Engineer: This site poses a mixed chemical problem: greasy helix faces lie beside lysines and acidic residues, so a binder must bury oily surface without misplacing a charge. The target is a glutathione S-transferase UstS-like C-terminal domain-containing protein from Clonostachys, and the binder is a nanobody. Residues are counted straight along each chain, not by an antibody scheme.

Target sequence: MSTDNTITFFDIPTKEPKTCWSFNTWRDYKTEWVSSLRETLRRLTADTVQIEYPDLKPTFEPHLPPNEMAGGIYTAPTIRLPDGTYIMDSKHISALLEEKYPEPSIHLDPKLYARLIEQLKGGMGSLTTVYVTQVPARLLSQRSVEFFKKTREEMLGMALEEYAKSIPRDEAFAKAVPYLRKITEMLQEKEGPFFKGEQVSYTDFVWAGVLLFFKVQGDETFEDFMESTGDRTVHEKFLEALSPWTKRHD

Starting nanobody: EVQLVESGGGLVQPGGSLRLSCAASGRTFGIGYMGWFRQAPGQEREFVALILAINGATDYSDSAKGRFTISRDNAKNTVYLQMNSLKPEDTGVYFCAADDLSFMFKTYWGQGTQVTVSS

Modelled complex:
Amino acid sequence: MSTDNTITFFDIPTKEPKTCWSFNTWRDYKTEWVSSLRETLRRLTADTVQIEYPDLKPTFEPHLPPNEMAGGIYTAPTIRLPDGTYIMDSKHISALLEEKYPEPSIHLDPKLYARLIEQLKGGMGSLTTVYVTQVPARLLSQRSVEFFKKTREEMLGMALEEYAKSIPRDEAFAKAVPYLRKITEMLQEKEGPFFKGEQVSYTDFVWAGVLLFFKVQGDETFEDFMESTGDRTVHEKFLEALSPWTKRHD
Amino acid sequence: EVQLVESGGGLVQPGGSLRLSCAASGRTFGIGYMGWFRQAPGQEREFVALILAINGATDYSDSAKGRFTISRDNAKNTVYLQMNSLKPEDTGVYFCAADDLSFMFKTYWGQGTQVTVSS
């Protein structure tokens, strides 16, 4: 029975082709968890169940209370462990999986991680006006578009279209450049393709998730993002070296 | 929205101890780490300590190592900074910060709590 040794990931896909778009899912389950679980726990299988935003509540309500950390709604990703236990809340999922399945080690260096996050705050913060409307327009099925827009408009206190127009696209990328160039410098600090040189780590999965998030939004967006890094070749080699951990796109 | 509320600051003599608390509330599910920063008058805000959501790993500034301990209570969504062997140089406003890594990549800051180390 596949459920005897299966961890099930419930996540929201792109509309076509149906694949991962969220850097949270890339960071926490596509790049780290799927590959790590298979290598460390040969007897476990990781499956993805694709679910749309409106289906979150009816699917999870029989098994879980609402996610209080998300304001009392049902969220993705959510996992089901082999014993049938459901866990919602990305912070709990990541901590639980790290605790229960410590090998292979994610080799997390908290200082290096925090340095990357500081640059992502500046870079991604500058680009929010670019991708906030591209996600529902380009990536989500119609069933999920309304939910996405409603929740993000509540967070922003304004309409997504109005927010996106607040900063011209070229200006948003220009503001991101110094932060993305710092990330390029960080990758070059040690010999090897990864932030820790030859040793892959969770910090690499965080950055890969961001790169793939922009890649899925289309060639123009990805090209602009890669140019903003100051050296696209560094990041192309990075992604190529990470390909053993990023091959699963479902 | 994430709200951060610090407490535990005060006046203490050199060599003394204080324990700061930072309670996070609101939409906290995307927070990747929480940390403490401090700012003395006329100085830039400087890093003190952080703790990661994924596995509780910690990091400290050179001035905090060996004297300060950051910890967390996930059930209360609260982070603590135990400050021992306090020095006059530790005087300043201590800010809690949380980095939201979900979609908006936003940093949330508390309003700060004053720590004064003097005779």

What kind of evidence do we have?

Analyst: Every structure and binding effect discussed here is computed, not measured. Whether any of these designs really binds is unknown.

Engineer: Start with a paired variant, A57->S in CDR2 and S102->Q in CDR3. How does it fare?

Analyst: It is disfavored by the calculation, so the starting design remains the working design. Binder residue 57 rests against target P110 with either side chain. S102 only grazes target F23 and N24, while Q102 gains a hydrogen bond from its backbone to N24. That gain evidently doesn't pay off, and the contacts don't show why. Nor can the pair say which substitution is responsible.

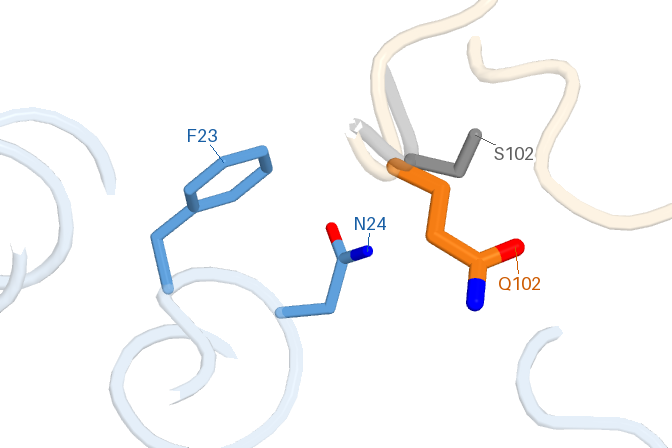
S102->Q beside target residues F23 and N24, with the old side chain in gray, the new one in orange and the target in blue. The close-ups each come from a single predicted structure, whose polar contacts are dashed; the description keeps to bonds found in a majority of the models.

Engineer: Next is D99->S, also in CDR3. What happens?

Analyst: Predicted binding is far weaker, and the working design is unchanged. D99 forms a salt bridge with target K121 and also touches I117, although the like-charged E118 is close by. The model gives no reliable placement for S99, so its contacts can't be read. The likely reason is charge: serine cannot replace the aspartate's ionic partnership with K121.

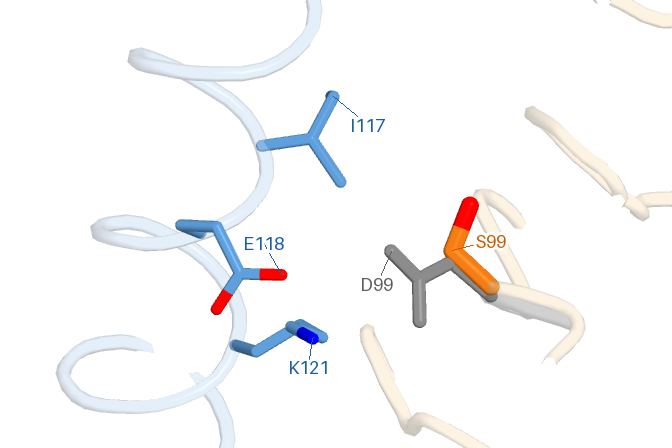
D99->S, with the variant laid onto the earlier design's pose, near target residues I117, E118 and K121.

Engineer: What about F105->Q, further along CDR3?

Analyst: This one is strongly disfavored by the calculation and isn't kept. F105 sits among target F23, L120 and M124, a largely greasy setting. The prediction doesn't settle on a trustworthy position for Q105. Glutamine's polar end probably suits those neighbors poorly.

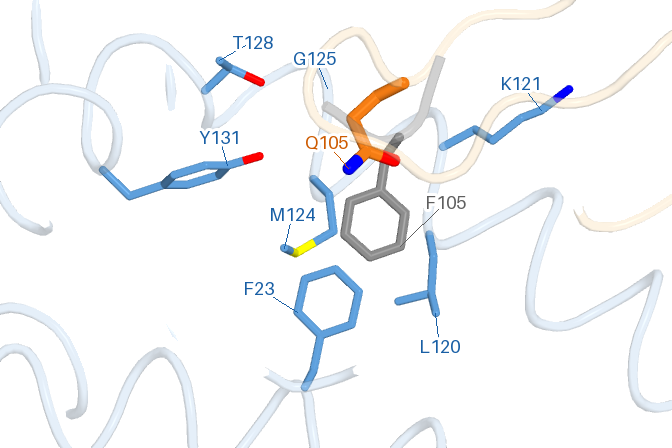
F105->Q among target residues including F23, L120, M124 and Y131.

Engineer: Then F29->L in CDR1. Does it shift anything?

Analyst: Hardly: predicted binding is about the same, and F29 stays. Both residues pair backbone to backbone with target M69 and lie against M69 and A70. L29 also touches D89, and binder D99 is no longer listed close to E118. One oily side chain seems to serve about as well as the other here.

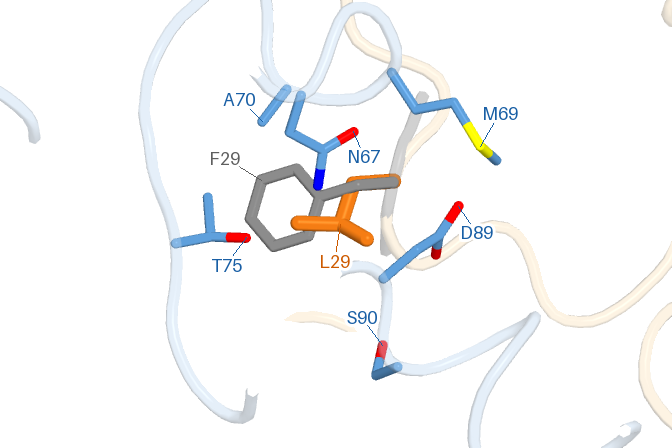
F29->L near target residues including M69, A70 and D89.

Engineer: Now L101->T in CDR3. Which way does that go?

Analyst: Predicted binding is stronger, and T101 enters the working design. L101 touches target I117; T101 keeps that contact and adds a hydrogen bond from its own backbone to target R27. That extra bond may account for the gain, though the threonine side chain isn't what makes it.

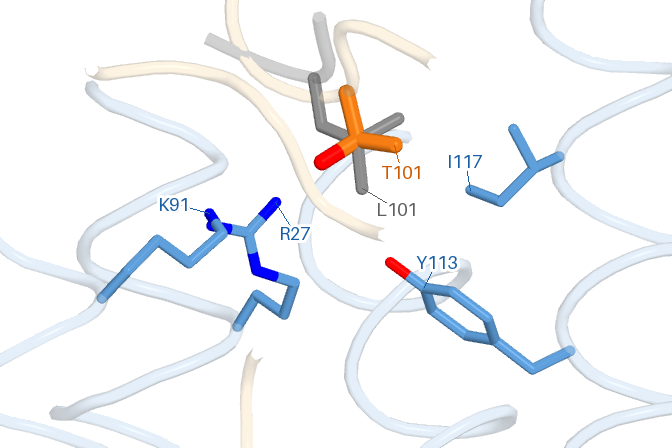
L101->T near target residues R27, K91, Y113 and I117.

Engineer: With T101 in place, consider F29->S in CDR1 together with A53->S in CDR2.

Analyst: The pair is favored by the calculation, and both substitutions are carried forward. F29 had been touching target N67, M69, A70, T75 and D89; S29 touches only M69 but keeps the backbone pairing with it. A53 merely skims K91 and A95, whereas S53 sits firmly against K91. Elsewhere, binder M104 gains contact with M155. The loss of contact at 29 doesn't explain an improvement, and the credit can't be divided between the two serines.

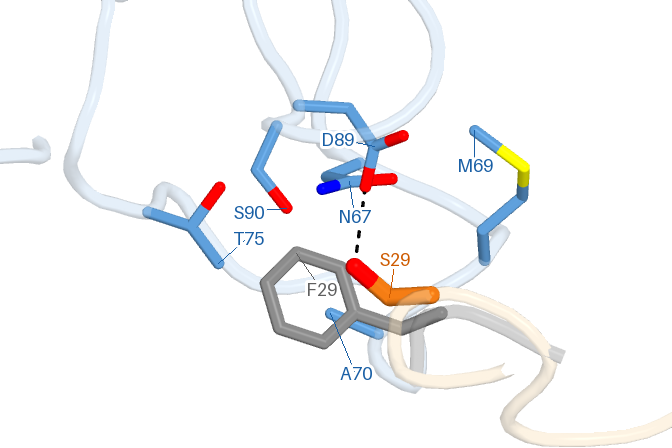
F29->S near target residues including N67, M69, A70 and D89.

Engineer: Return to position 101: T101->R. What does the longer, charged side chain do?

Analyst: Predicted binding is far weaker, so T101 stays. It had offered a backbone hydrogen bond to target R27 and a contact with I117. R101 has no dependable modelled position. A plausible reason is repulsion, since this substitution brings a positive charge close to the target's own R27.

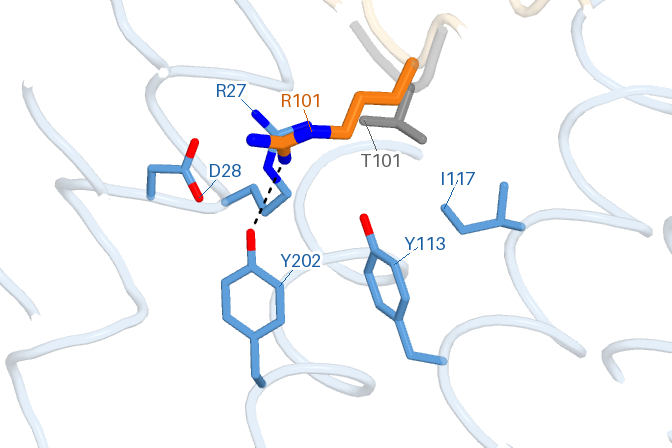
T101->R near target residues including R27, D28, Y113 and I117.

Engineer: The next variant joins I54->V in CDR2 with T107->E in CDR3.

Analyst: It is disfavored by the calculation, and neither substitution is adopted. I54 reaches target S94, E98 and Y202, but V54 holds only Y202. At 107, a hydrogen bond to K121 becomes a salt bridge, which looks attractive on paper. M104 also loses M155. Valine's smaller size may explain the thinner contact at 54, but the pair doesn't reveal which substitution costs more.

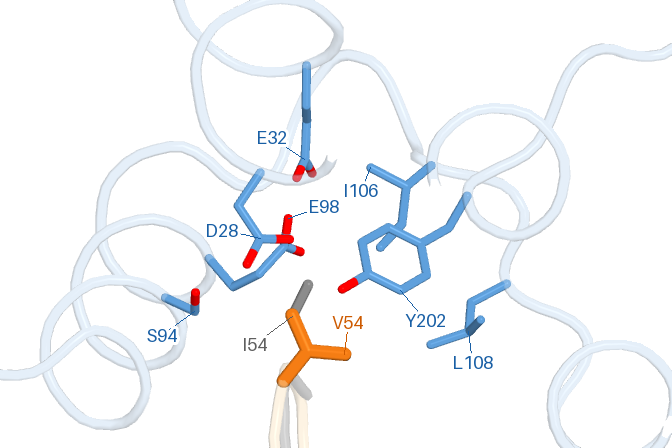
I54->V near target residues including S94, E98 and Y202.

Engineer: How about S29->V in CDR1 with M104->V in CDR3?

Analyst: Predicted binding is weaker, and the working design keeps S29 and M104. V29 retains the backbone pairing with target M69 and adds contact with A70. M104 lies against T128, M155 and L156, while V104 has only a faint touch on M155. F103 picks up M155 in turn. The shorter valine at 104 probably fills less of this greasy area, though the two effects remain entangled.

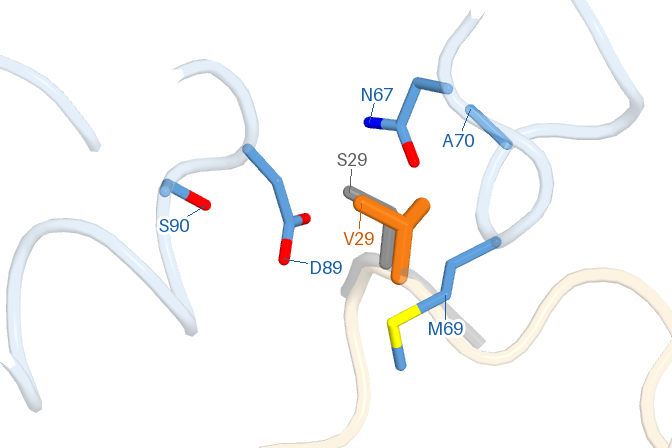
S29->V near target residues N67, M69, A70, D89 and S90.

Engineer: I54->V comes back, this time with F105->L. Any different?

Analyst: Predicted binding is far weaker, and both original residues remain. V54 keeps target S94 and Y202 but loses E98. F105 touches F23, L120, K121 and M124; L105 keeps all of these except F23. Leucine is greasy but has no aromatic ring, which may matter beside F23. Even so, the drop belongs to the pair, not to either substitution alone.

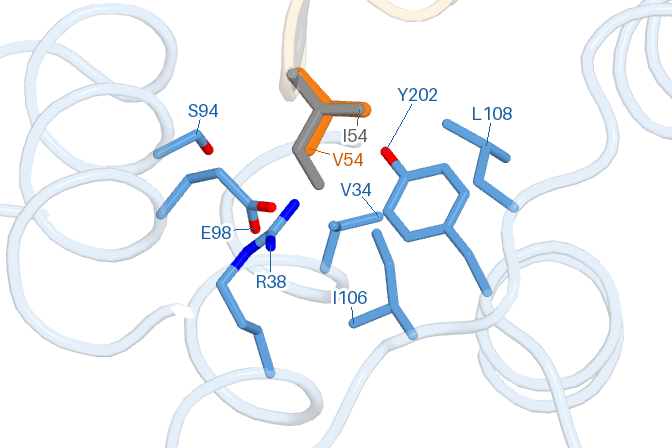
I54->V near target residues including S94, E98, I106 and Y202.

Engineer: Consider D59->R in CDR2, a reversal of charge.

Analyst: It is strongly disfavored by the calculation, and D59 stays. The aspartate sits beside target P110 and K111. R59 can't be placed with confidence, so no new contacts can be described. Like charges offer a simple reason: arginine would put a second positive group near K111.

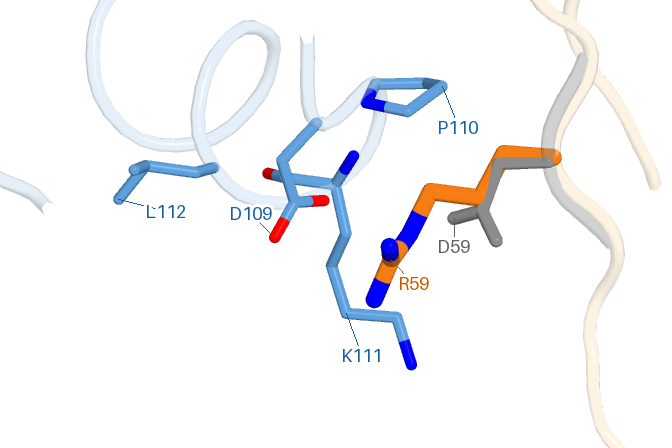
D59->R, with the variant laid onto the earlier design's pose, near target residues D109, P110, K111 and L112.

Engineer: Back to 105, now with F105->W. What does the calculation say?

Analyst: It favors the substitution, and W105 joins the working design. Phenylalanine and tryptophan touch the same target residues: F23, L120, K121 and M124. Neighboring F103 changes more, gaining M155 and L156 while giving up Y131, including a backbone hydrogen bond, and F148. Tryptophan's larger aromatic surface may suit this greasy spot better.

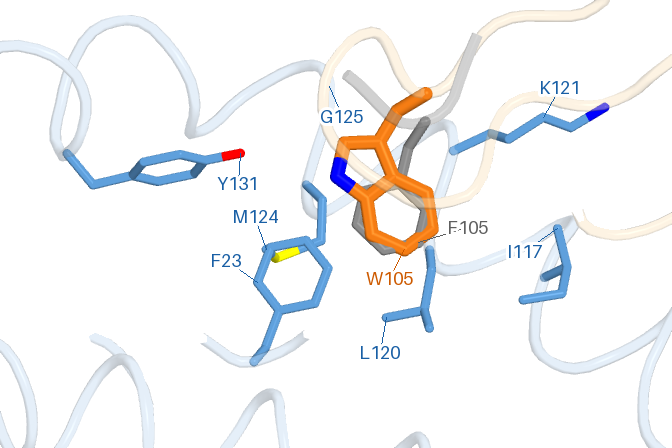
F105->W near target residues including F23, L120, K121 and M124.

Engineer: And S29->K paired with D59->Q?

Analyst: Predicted binding drops sharply, and both substitutions are left out. S29 pairs through its backbone with target M69, and D59 lightly meets P110 and K111. Neither new side chain has a credible modelled position. Losing the negative charge near K111 could contribute, but K29 might be equally to blame.

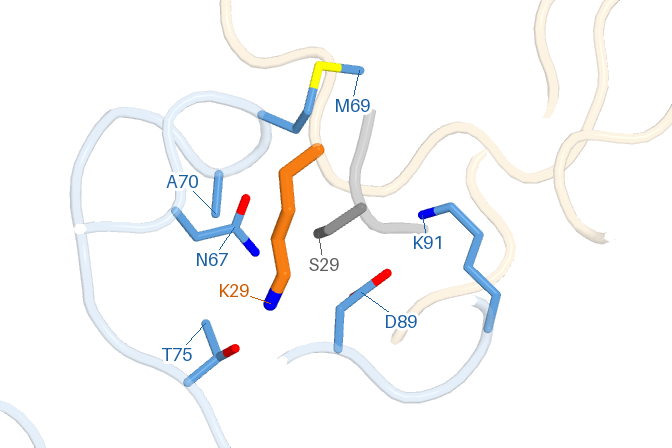
S29->K near target residues including M69, A70, D89 and K91.

Engineer: Finally, A57->S on its own, in CDR2?

Analyst: The calculation is neutral, with predicted binding about the same, so A57 is kept. Either residue rests against target P110, and D59 gains a contact with P110 as well. The two side chains are both small, which fits the lack of change.

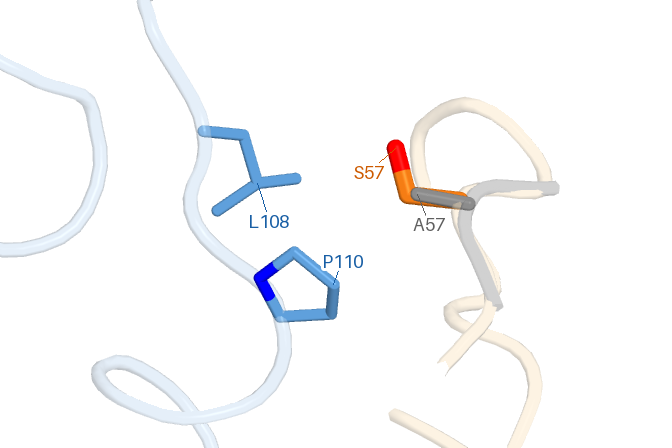
A57->S near target residues L108 and P110.

Engineer: So which design comes out on top?

Analyst: The one carrying F29->S, A53->S, L101->T and F105->W. Its predicted binding is far stronger than the starting design's, and its modelled interface is confident.

Final nanobody: EVQLVESGGGLVQPGGSLRLSCAASGRTSGIGYMGWFRQAPGQEREFVALILSINGATDYSDSAKGRFTISRDNAKNTVYLQMNSLKPEDTGVYFCAADDTSFMWKTYWGQGTQVTVSS

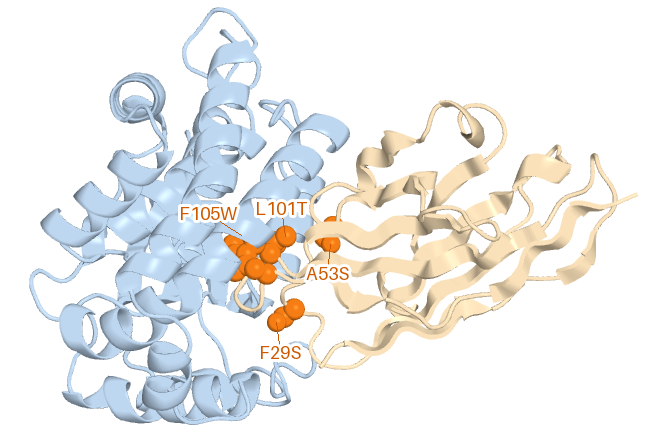
The whole final complex, with the target in pale blue, the binder in pale orange and the side chains that differ from the start as orange spheres.

Engineer: What does this target want from a binder?

Analyst: The predictions favor a large aromatic at 105, set among target F23, L120, K121 and M124. Tryptophan does better than phenylalanine, glutamine fails badly, and leucine fares poorly in a pair. They also favor aspartate at 99, facing K121, and at 59, near K111; avoid arginine at 59. At 101, threonine beats leucine, while arginine is heavily penalized.

Position 29 is more tolerant, as its backbone pairing with M69 survives several side chains. Serine arrives there alongside S53, so neither earns sole credit, and lysine is suspect only from a pair. Keeping isoleucine at 54 and methionine at 104 is prudent, since their valine versions lose contacts, but those too were judged only in pairs. At 57, alanine and serine are interchangeable.

In short, the predictions favor filling the greasy helix faces, placing acids opposite the lysines, and keeping added positive charge away from R27 and K111.